# Tuning a minibinder against a DUF695 protein

The target is a DUF695 domain-containing protein from Gammaproteobacteria.

Target sequence: MTTTPEADIHFTATGEEDGKTLLFRSLRKIPEGSNPADYPYLVTIFWPYVAVDDGGMPDADTNEDQIEFEEAISHLDSKGTGHLMLVVTGNGSKEWNWYVADVNSWMEQLNTALSERAEFPIEIENCQQPDWSLYHDFISGVEGINQPIS

Starting binder: MKTKKEKRWEERFKKAVFLQETGEYEMTPKEAFDFEQYLAEKYRKDGPKTTKEERLEYFRKLFEKYKKEKQ

A model of the two together, with the target as the first chain:
Amino acid sequence: MTTTPEADIHFTATGEEDGKTLLFRSLRKIPEGSNPADYPYLVTIFWPYVAVDDGGMPDADTNEDQIEFEEAISHLDSKGTGHLMLVVTGNGSKEWNWYVADVNSWMEQLNTALSERAEFPIEIENCQQPDWSLYHDFISGVEGINQPIS
Amino acid sequence: MKTKKEKRWEERFKKAVFLQETGEYEMTPKEAFDFEQYLAEKYRKDGPKTTKEERLEYFRKLFEKYKKEKQ
């Protein structure tokens, strides 16, 4: 139940960086039944792009390629493997933040998922973050996320 | 000592605002993905907003419009 994509509640937020709009897409909560300590590696995938105007969003063709990329690796978002927790778009970059159980295994699966496709212009970094502080700092910083319904 | 990445994230998080202000509409992963695409497309066409208030009003109106179109 909570391990299916449709059971996990998501939300959107907007923000700003260098005067450019950012869009955030994230899970509202840690996936039920998952313990952050079991996914101690933060893997960030960066896709830099040229924003052709002052809005900072990718153009339509870049956006379509980013959709293809995310769909190609979406199956890695699964219990025991990894969780995609935060996606940021704007100011000339799209960034996917994953918490994964094992970097080498996850990267092998990523490479397999991408092996028959054109090369995507991505850069990947990872670090140990067993406390999921990036995700928690984001959630605690989002204005209005706990606002009562009126 | 904070890295450049950590400093960048801190600046981003200070300005984040929840778009579903009412809390009445919960998104599935697919809905959130589709809404992100809708927002990016509309923002790309309509151009940048210069103030926080203009941006929030713009995106919240788009959220209500999107919700109406999907229900």

All structures and binding outcomes here are computer predictions, not measurements.

## V17A + E26I + P29A

The binder's loop residue V17 pairs backbones with target T14 and touches target E143. Its E26 (loop) and P29 (helix 2) rest on target I9 and H10. Is the triple mutant predicted to hold on as well as before?

Yes, about as well, so the starting design remains the baseline, the design that each step mutates. A17 loses target E143 but keeps the backbone pairing, which needs no particular side chain.

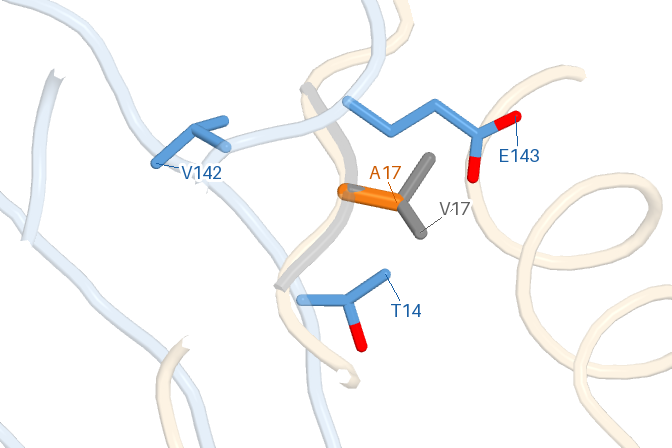
V17A near target T14 and E143, with the old side chain gray, the new one orange and target residues blue. These views use one predicted model apiece and draw its polar contacts as dashes; some don't hold up in repeat predictions, and the text doesn't count them.

## F18V

In the binder's loop, F18 lies against target F11, G144 and I145 and pairs backbones with target E143. Is predicted binding gained or reduced with valine here?

Gained, by a wide margin, and F18V joins the baseline. V18 keeps the same partners, so the contacts do not explain the gain. Perhaps valine, a beta-branched residue that favors extended backbones, suits this strand-like stretch.

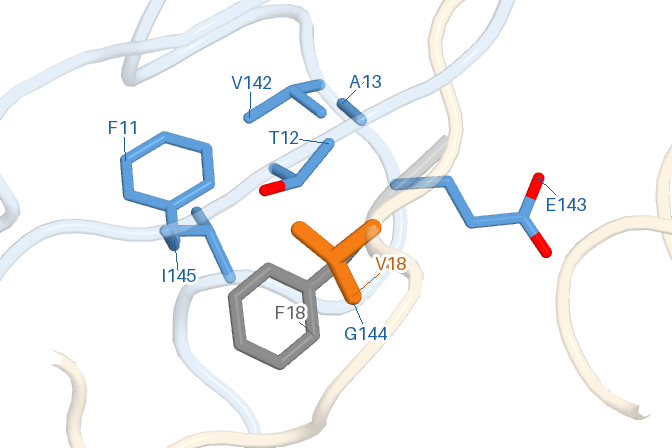
F18V among target F11, E143, G144 and I145.

## P48H

Say we put histidine at the binder's P48, a loop residue resting on target D54 and G55. Gain, loss, or no real change in predicted binding?

No real change, and the baseline stays. Histidine touches the same pair, suggesting that proline's rigidity is not essential.

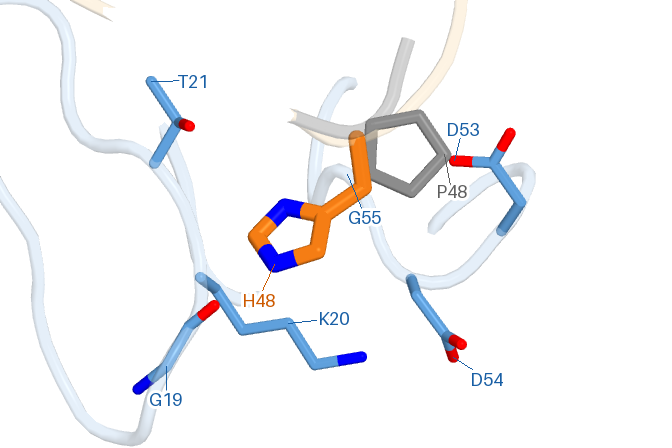
P48H beside target D53, D54 and G55.

## F33I

On binder helix 2, F33 leans on I67 and E70 of a target helix. Does the F33I variant hold on as well in the model?

Yes, just about, though it is not kept. Isoleucine retains both partners and adds target R25, so an aromatic ring seems optional.

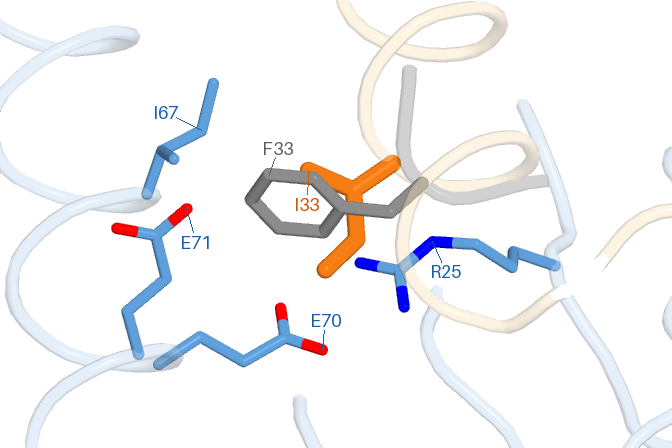
F33I with target R25, I67 and E70.

## R55F

R55, on binder helix 3, forms a salt bridge with target E16 and touches target T21. Is computed binding gained or reduced with phenylalanine?

Greatly reduced, so R55 stays. The ring lies on target T14 and T21, and the salt bridge is gone. A bulky, nonpolar ring may be ill suited to these polar neighbors.

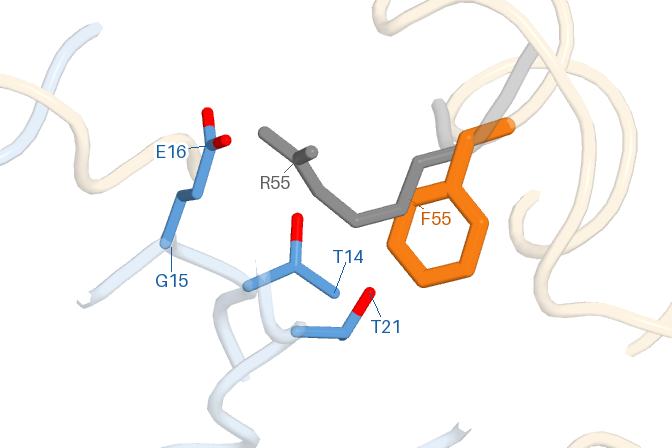
R55F near target T14, E16 and T21.

## K15Y + A16R + L39F

The binder's K15 (helix 1) pairs with the charge of target E16, and its L39 (helix 2) touches target L23. Its loop residue A16 nestles against target F24 and V142, with a backbone bond to E143. Say we mutate all three: gain, loss, or no real change?

A large predicted loss, and none is kept. Y15 gives up the salt bridge, while F39 spreads onto target T21 and M57. R16 reaches target F138 and G141 but loses F24 and the E143 bond. Arginine may be too big for alanine's niche, though no mutation is isolated here.

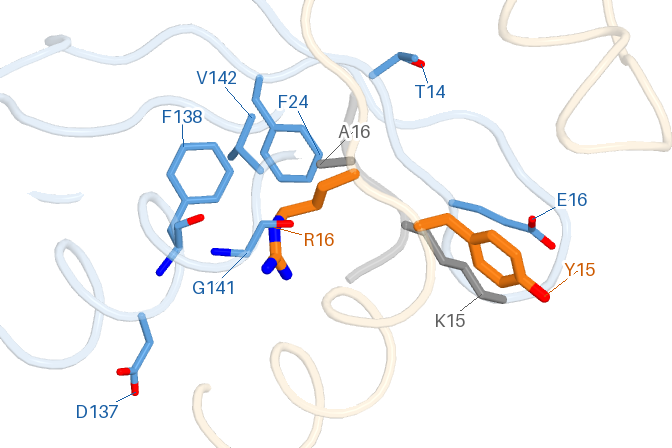
A16R and K15Y with target E16, F24, F138 and V142.

## R8W + E26D + F59A

Binder R8 (helix 1) makes a salt bridge to target E17, and binder E26 touches target I9. F59, on binder helix 3, covers target T14, T21 and L23. With all three replaced, is the binder expected to hold on as well?

No, far less well, so the baseline stands. W8 hydrogen-bonds to target E17 and D26 still meets target I9, but A59 makes no lasting contact. Uncovering the target's strands is a plausible cost, as is losing the charge pair.

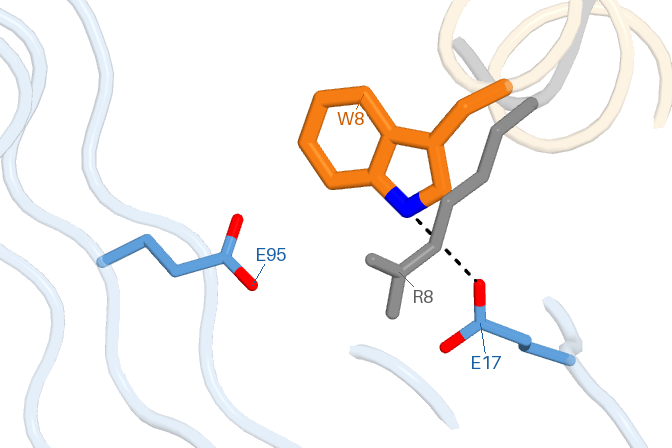
R8W near target E17 and E95.

## R8K + E26D + F59G

The same binder positions, facing target E17, I9 and the T14, T21 and L23 patch, now receive lysine, aspartate and glycine. Is predicted binding gained or reduced?

Reduced, and the mutations are dropped. K8 only grazes target E17, and G59 has no steady partner. In both variants lacking F59, binder Y43 also loses its hydrogen bond to target T21, hinting that the ring supports nearby contacts, although the other mutations may share the blame.

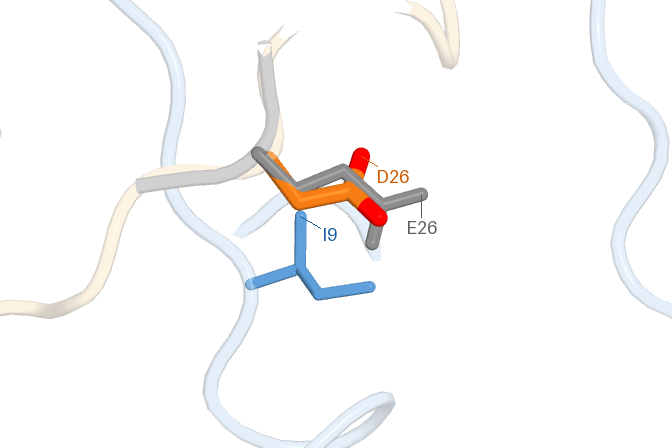
E26D beside target I9.

## E36D + A40R + K52A

On binder helix 2, E36 forms salt bridges with target R25 and K94, while A40 brushes target L23, M57 and N63. Binder K52 (helix 3) pairs with target E143. Say we engineer in these three mutations: what happens to computed binding?

It falls steeply, and the baseline is unchanged. The binder shifts on the target and those salt bridges vanish: D36 meets target T14, A52 meets target G144, and R40 finds no stable partner. A shortened acid or a crowded arginine could each have dislodged helix 2.

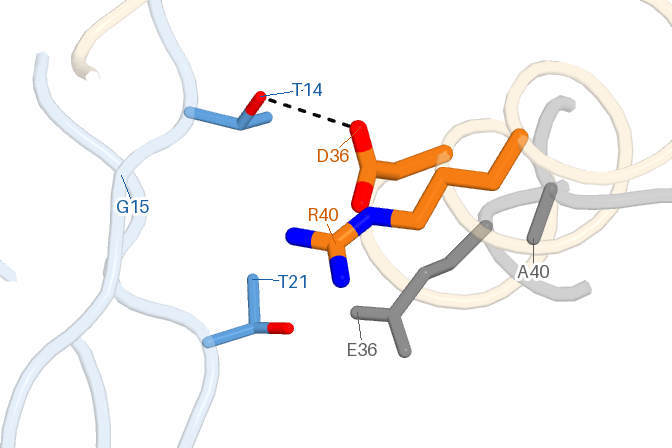
E36D and A40R near target T14, G15 and T21, with the old binder laid onto the new pose.

## P29K

At the start of binder helix 2, P29 now touches target D8 and H10. Is the lysine variant predicted to hold on as well?

Yes, and even better, so P29K enters the baseline. K29 stays against target H10, hydrogen-bonds to it through its own backbone and forms a salt bridge with target D77. Alanine brought no evident gain in the first step, so lysine's reach and charge probably matter.

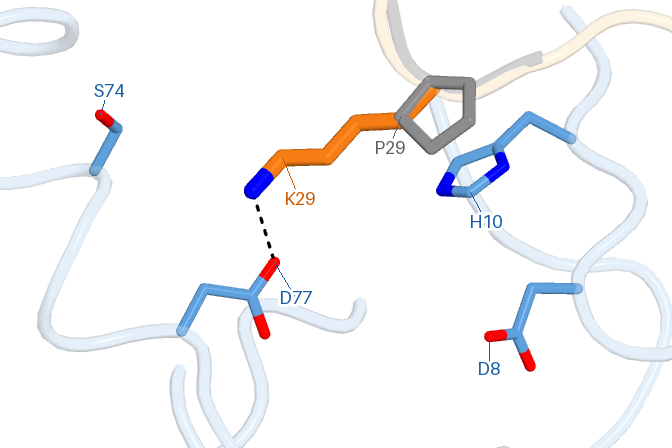
P29K with target D8, H10 and D77.

## V17R + T28E + P48G

In the binder's loops, V17 contacts target T14 and E143, T28 skims target H10, and P48 rests on target D54 and G55. Is modelled binding gained or reduced with this trio?

Neither, and none is carried forward. R17 preserves the backbone bond to target T14, while E28 and G48 make only glancing contacts. These side chains appear to contribute little.

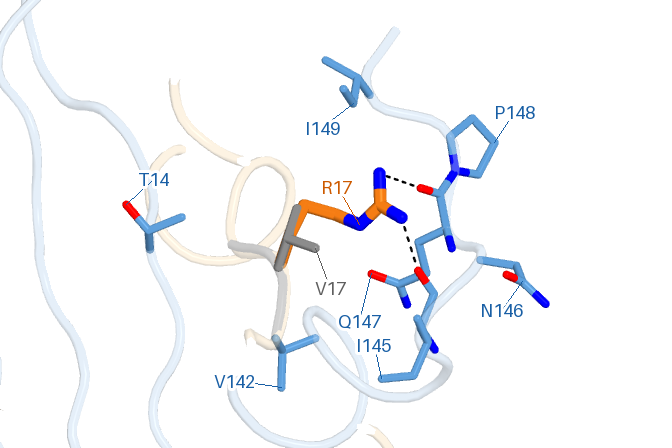
V17R near target T14, V142 and I145.

## R55E

In the current baseline, binder R55 contacts target T14, G15 and T21 and forms its salt bridge with target E16. Say we reverse its charge: gain, loss, or no real change?

No real change is predicted, and arginine stays. E55 loses the salt bridge but hydrogen-bonds to target T21. Though the baseline has changed since R55F, this suggests that polarity or flexibility matters more here than positive charge.

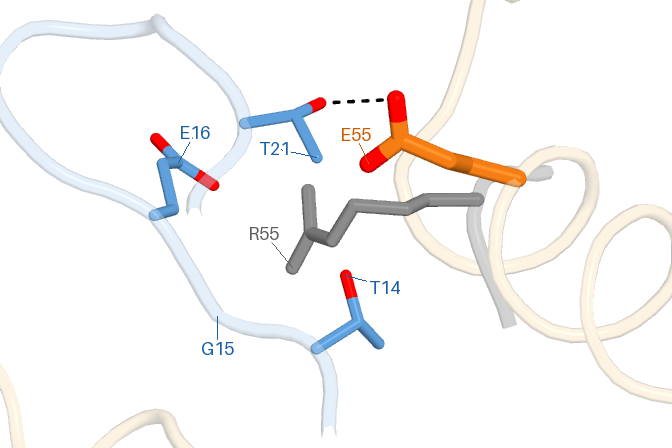
R55E near target T14, E16 and T21.

## P48A

Binder P48 still sits on target D54 and G55. Should we expect the alanine variant to hold on as well?

Yes, the prediction is about the same, leaving the baseline as it is. A48 keeps only target D54, another sign that this loop position is undemanding.

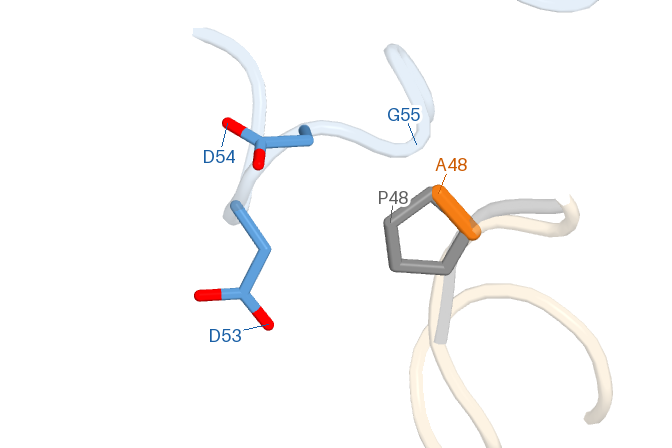
P48A beside target D53, D54 and G55.

## R12Y + E26I + K52Y

R12, on binder helix 1, lies along target E17 and L22, with salt bridges to target E17 and E95. Binder E26 touches target I9, and binder K52 pairs with target E143. Is predicted binding gained or reduced when all three change?

Reduced, so none is kept. Y12 touches target E17 and hydrogen-bonds to D18, Y52 moves to target G15 and E16, and I26 stays on target I9. The lost salt bridges may contribute, but the mutations' effects cannot be separated.

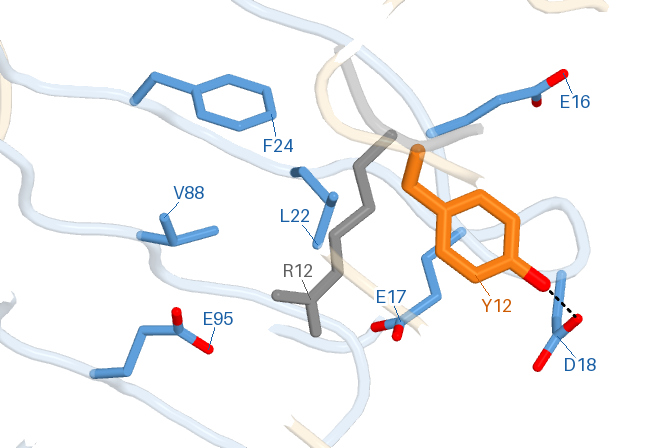
R12Y among target E17, D18, L22 and E95.

## R12N

Say we change only binder R12, the partner of target E17, L22 and E95, to asparagine. Gain, loss, or no real change in computed binding?

Loss, and R12 remains. N12 still touches target E17 and L22 and hydrogen-bonds to the former, but the salt bridges are gone. A short polar side chain apparently offers too little in exchange.

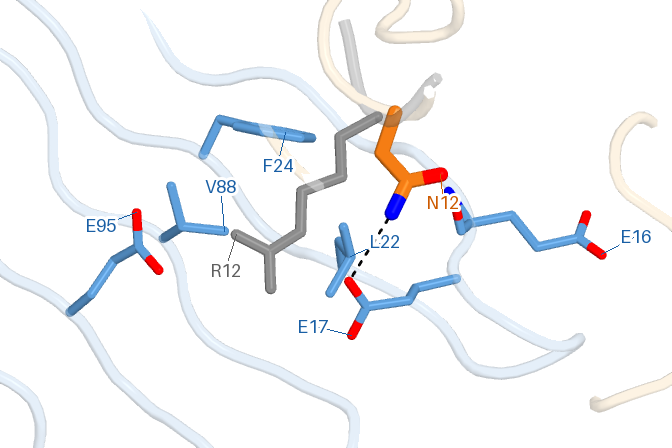
R12N among target E17, L22 and E95.

## W9Y + T22E + A40I

The binder's W9 (helix 1) presses on target V88 and L134. Its loop residue T22 hydrogen-bonds to target R28 and I145, and its A40 scarcely reaches target L23, M57 and N63. Does this variant hold on as well in the model?

Yes, and even better, so all three join the baseline. Y9 keeps target L134 and hydrogen-bonds to target E95 and N97. I40 fits against target M57, P58 and T89, while E22 merely brushes target R28. The new hydroxyl and fuller packing may outweigh the lost bonds, but no single mutation can take the credit.

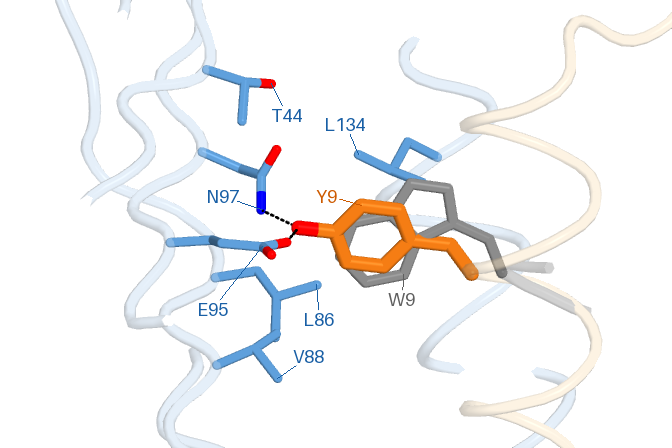
W9Y with target V88, E95, N97 and L134.

## V17T + L19I + F33Y

Binder loop residues V17 and L19 pair backbones with target T14 and T12, and binder F33 leans on target I67 and E70. Is predicted binding gained or reduced with these conservative mutations?

Neither, so the baseline holds. Both backbone bonds survive, which may explain the tolerance. I19 adds contact with target T14, and Y33 trades target I67 for R25.

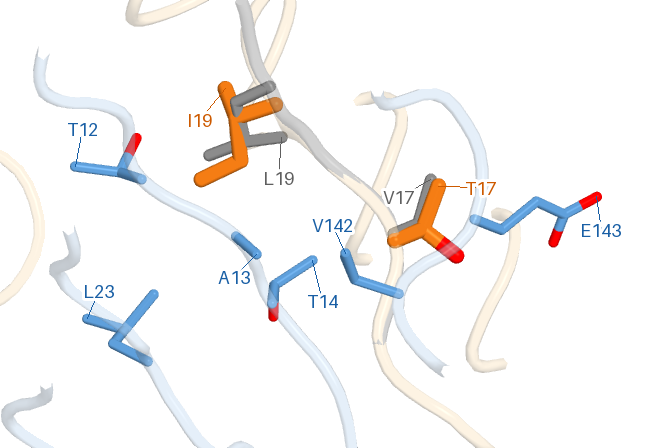
L19I and V17T along target T12, A13, T14 and E143.

## R12I

Say we put isoleucine at binder R12, which still touches target L22 and pairs with target E17 and E95. Gain, loss, or no real change in modelled binding?

No real change, and arginine is retained. I12 forms no salt bridges but lies against target E17, L22 and F24. Nonpolar packing may compensate in a way asparagine could not. Binder R8 also picks up the salt bridge to target E95, and the newer baseline may play a part.

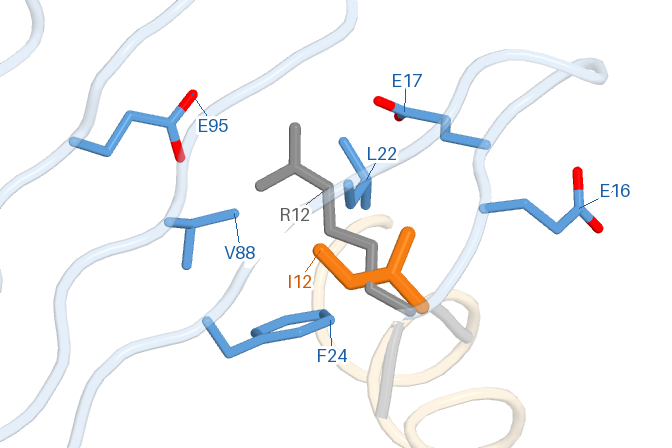
R12I among target E17, L22, F24 and E95.

## F13L + F33V + E36D

F13, on binder helix 1, sits among target F24, L86, L134, D137 and F138. Binder F33 touches target I67 and E70, and binder E36 bridges target R25 and K94. With all three made smaller, is the binder predicted to hold on as well?

No, less well, and the baseline stands. L13 loses target L134 and D137, V33 touches only target R25, and D36 loses target K94. Reduced reach is a likely common cause, though each mutation's share is unknown.

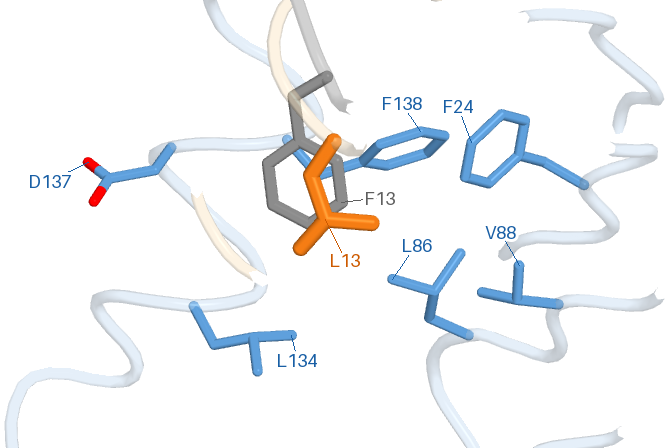
F13L among target F24, L86, L134 and F138.

## W9Y + F18V + T22E + P29K + A40I

The best design combines these mutations and is predicted to bind far better than the start.

Final binder: MKTKKEKRYEERFKKAVVLQEEGEYEMTKKEAFDFEQYLIEKYRKDGPKTTKEERLEYFRKLFEKYKKEKQ

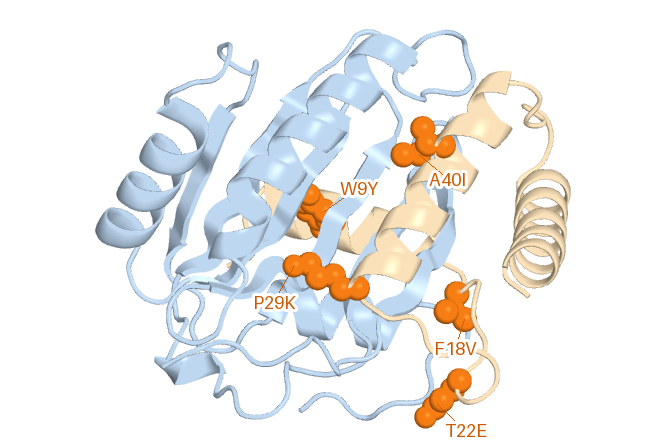
The final complex, with the target pale blue, the binder pale orange and the mutated side chains as orange spheres.

So what does this target want? The predictions favor an extended binder loop at positions 16 to 19, pairing backbones with target T12, T14 and E143, with valine at 18. They also favor lysine at binder position 29, reaching target D77, and, as part of a joint change, Y9 bonding to target E95 and N97 and I40 filling the space by target M57.

Combined mutations suggest keeping the binder's aromatic F13 and F59 for packing, its small A16, and its E36, long enough to span target R25 and K94. Binder position 12 accepts arginine or nonpolar isoleucine, and 55 a flexible side chain of either charge, while 17 and 48 are tolerant and 33 accepts isoleucine or tyrosine. The predictions argue against asparagine at 12 and phenylalanine at 55 and, less certainly, against arginine at 16 or 40 and shorter side chains at 13, 36 or 59.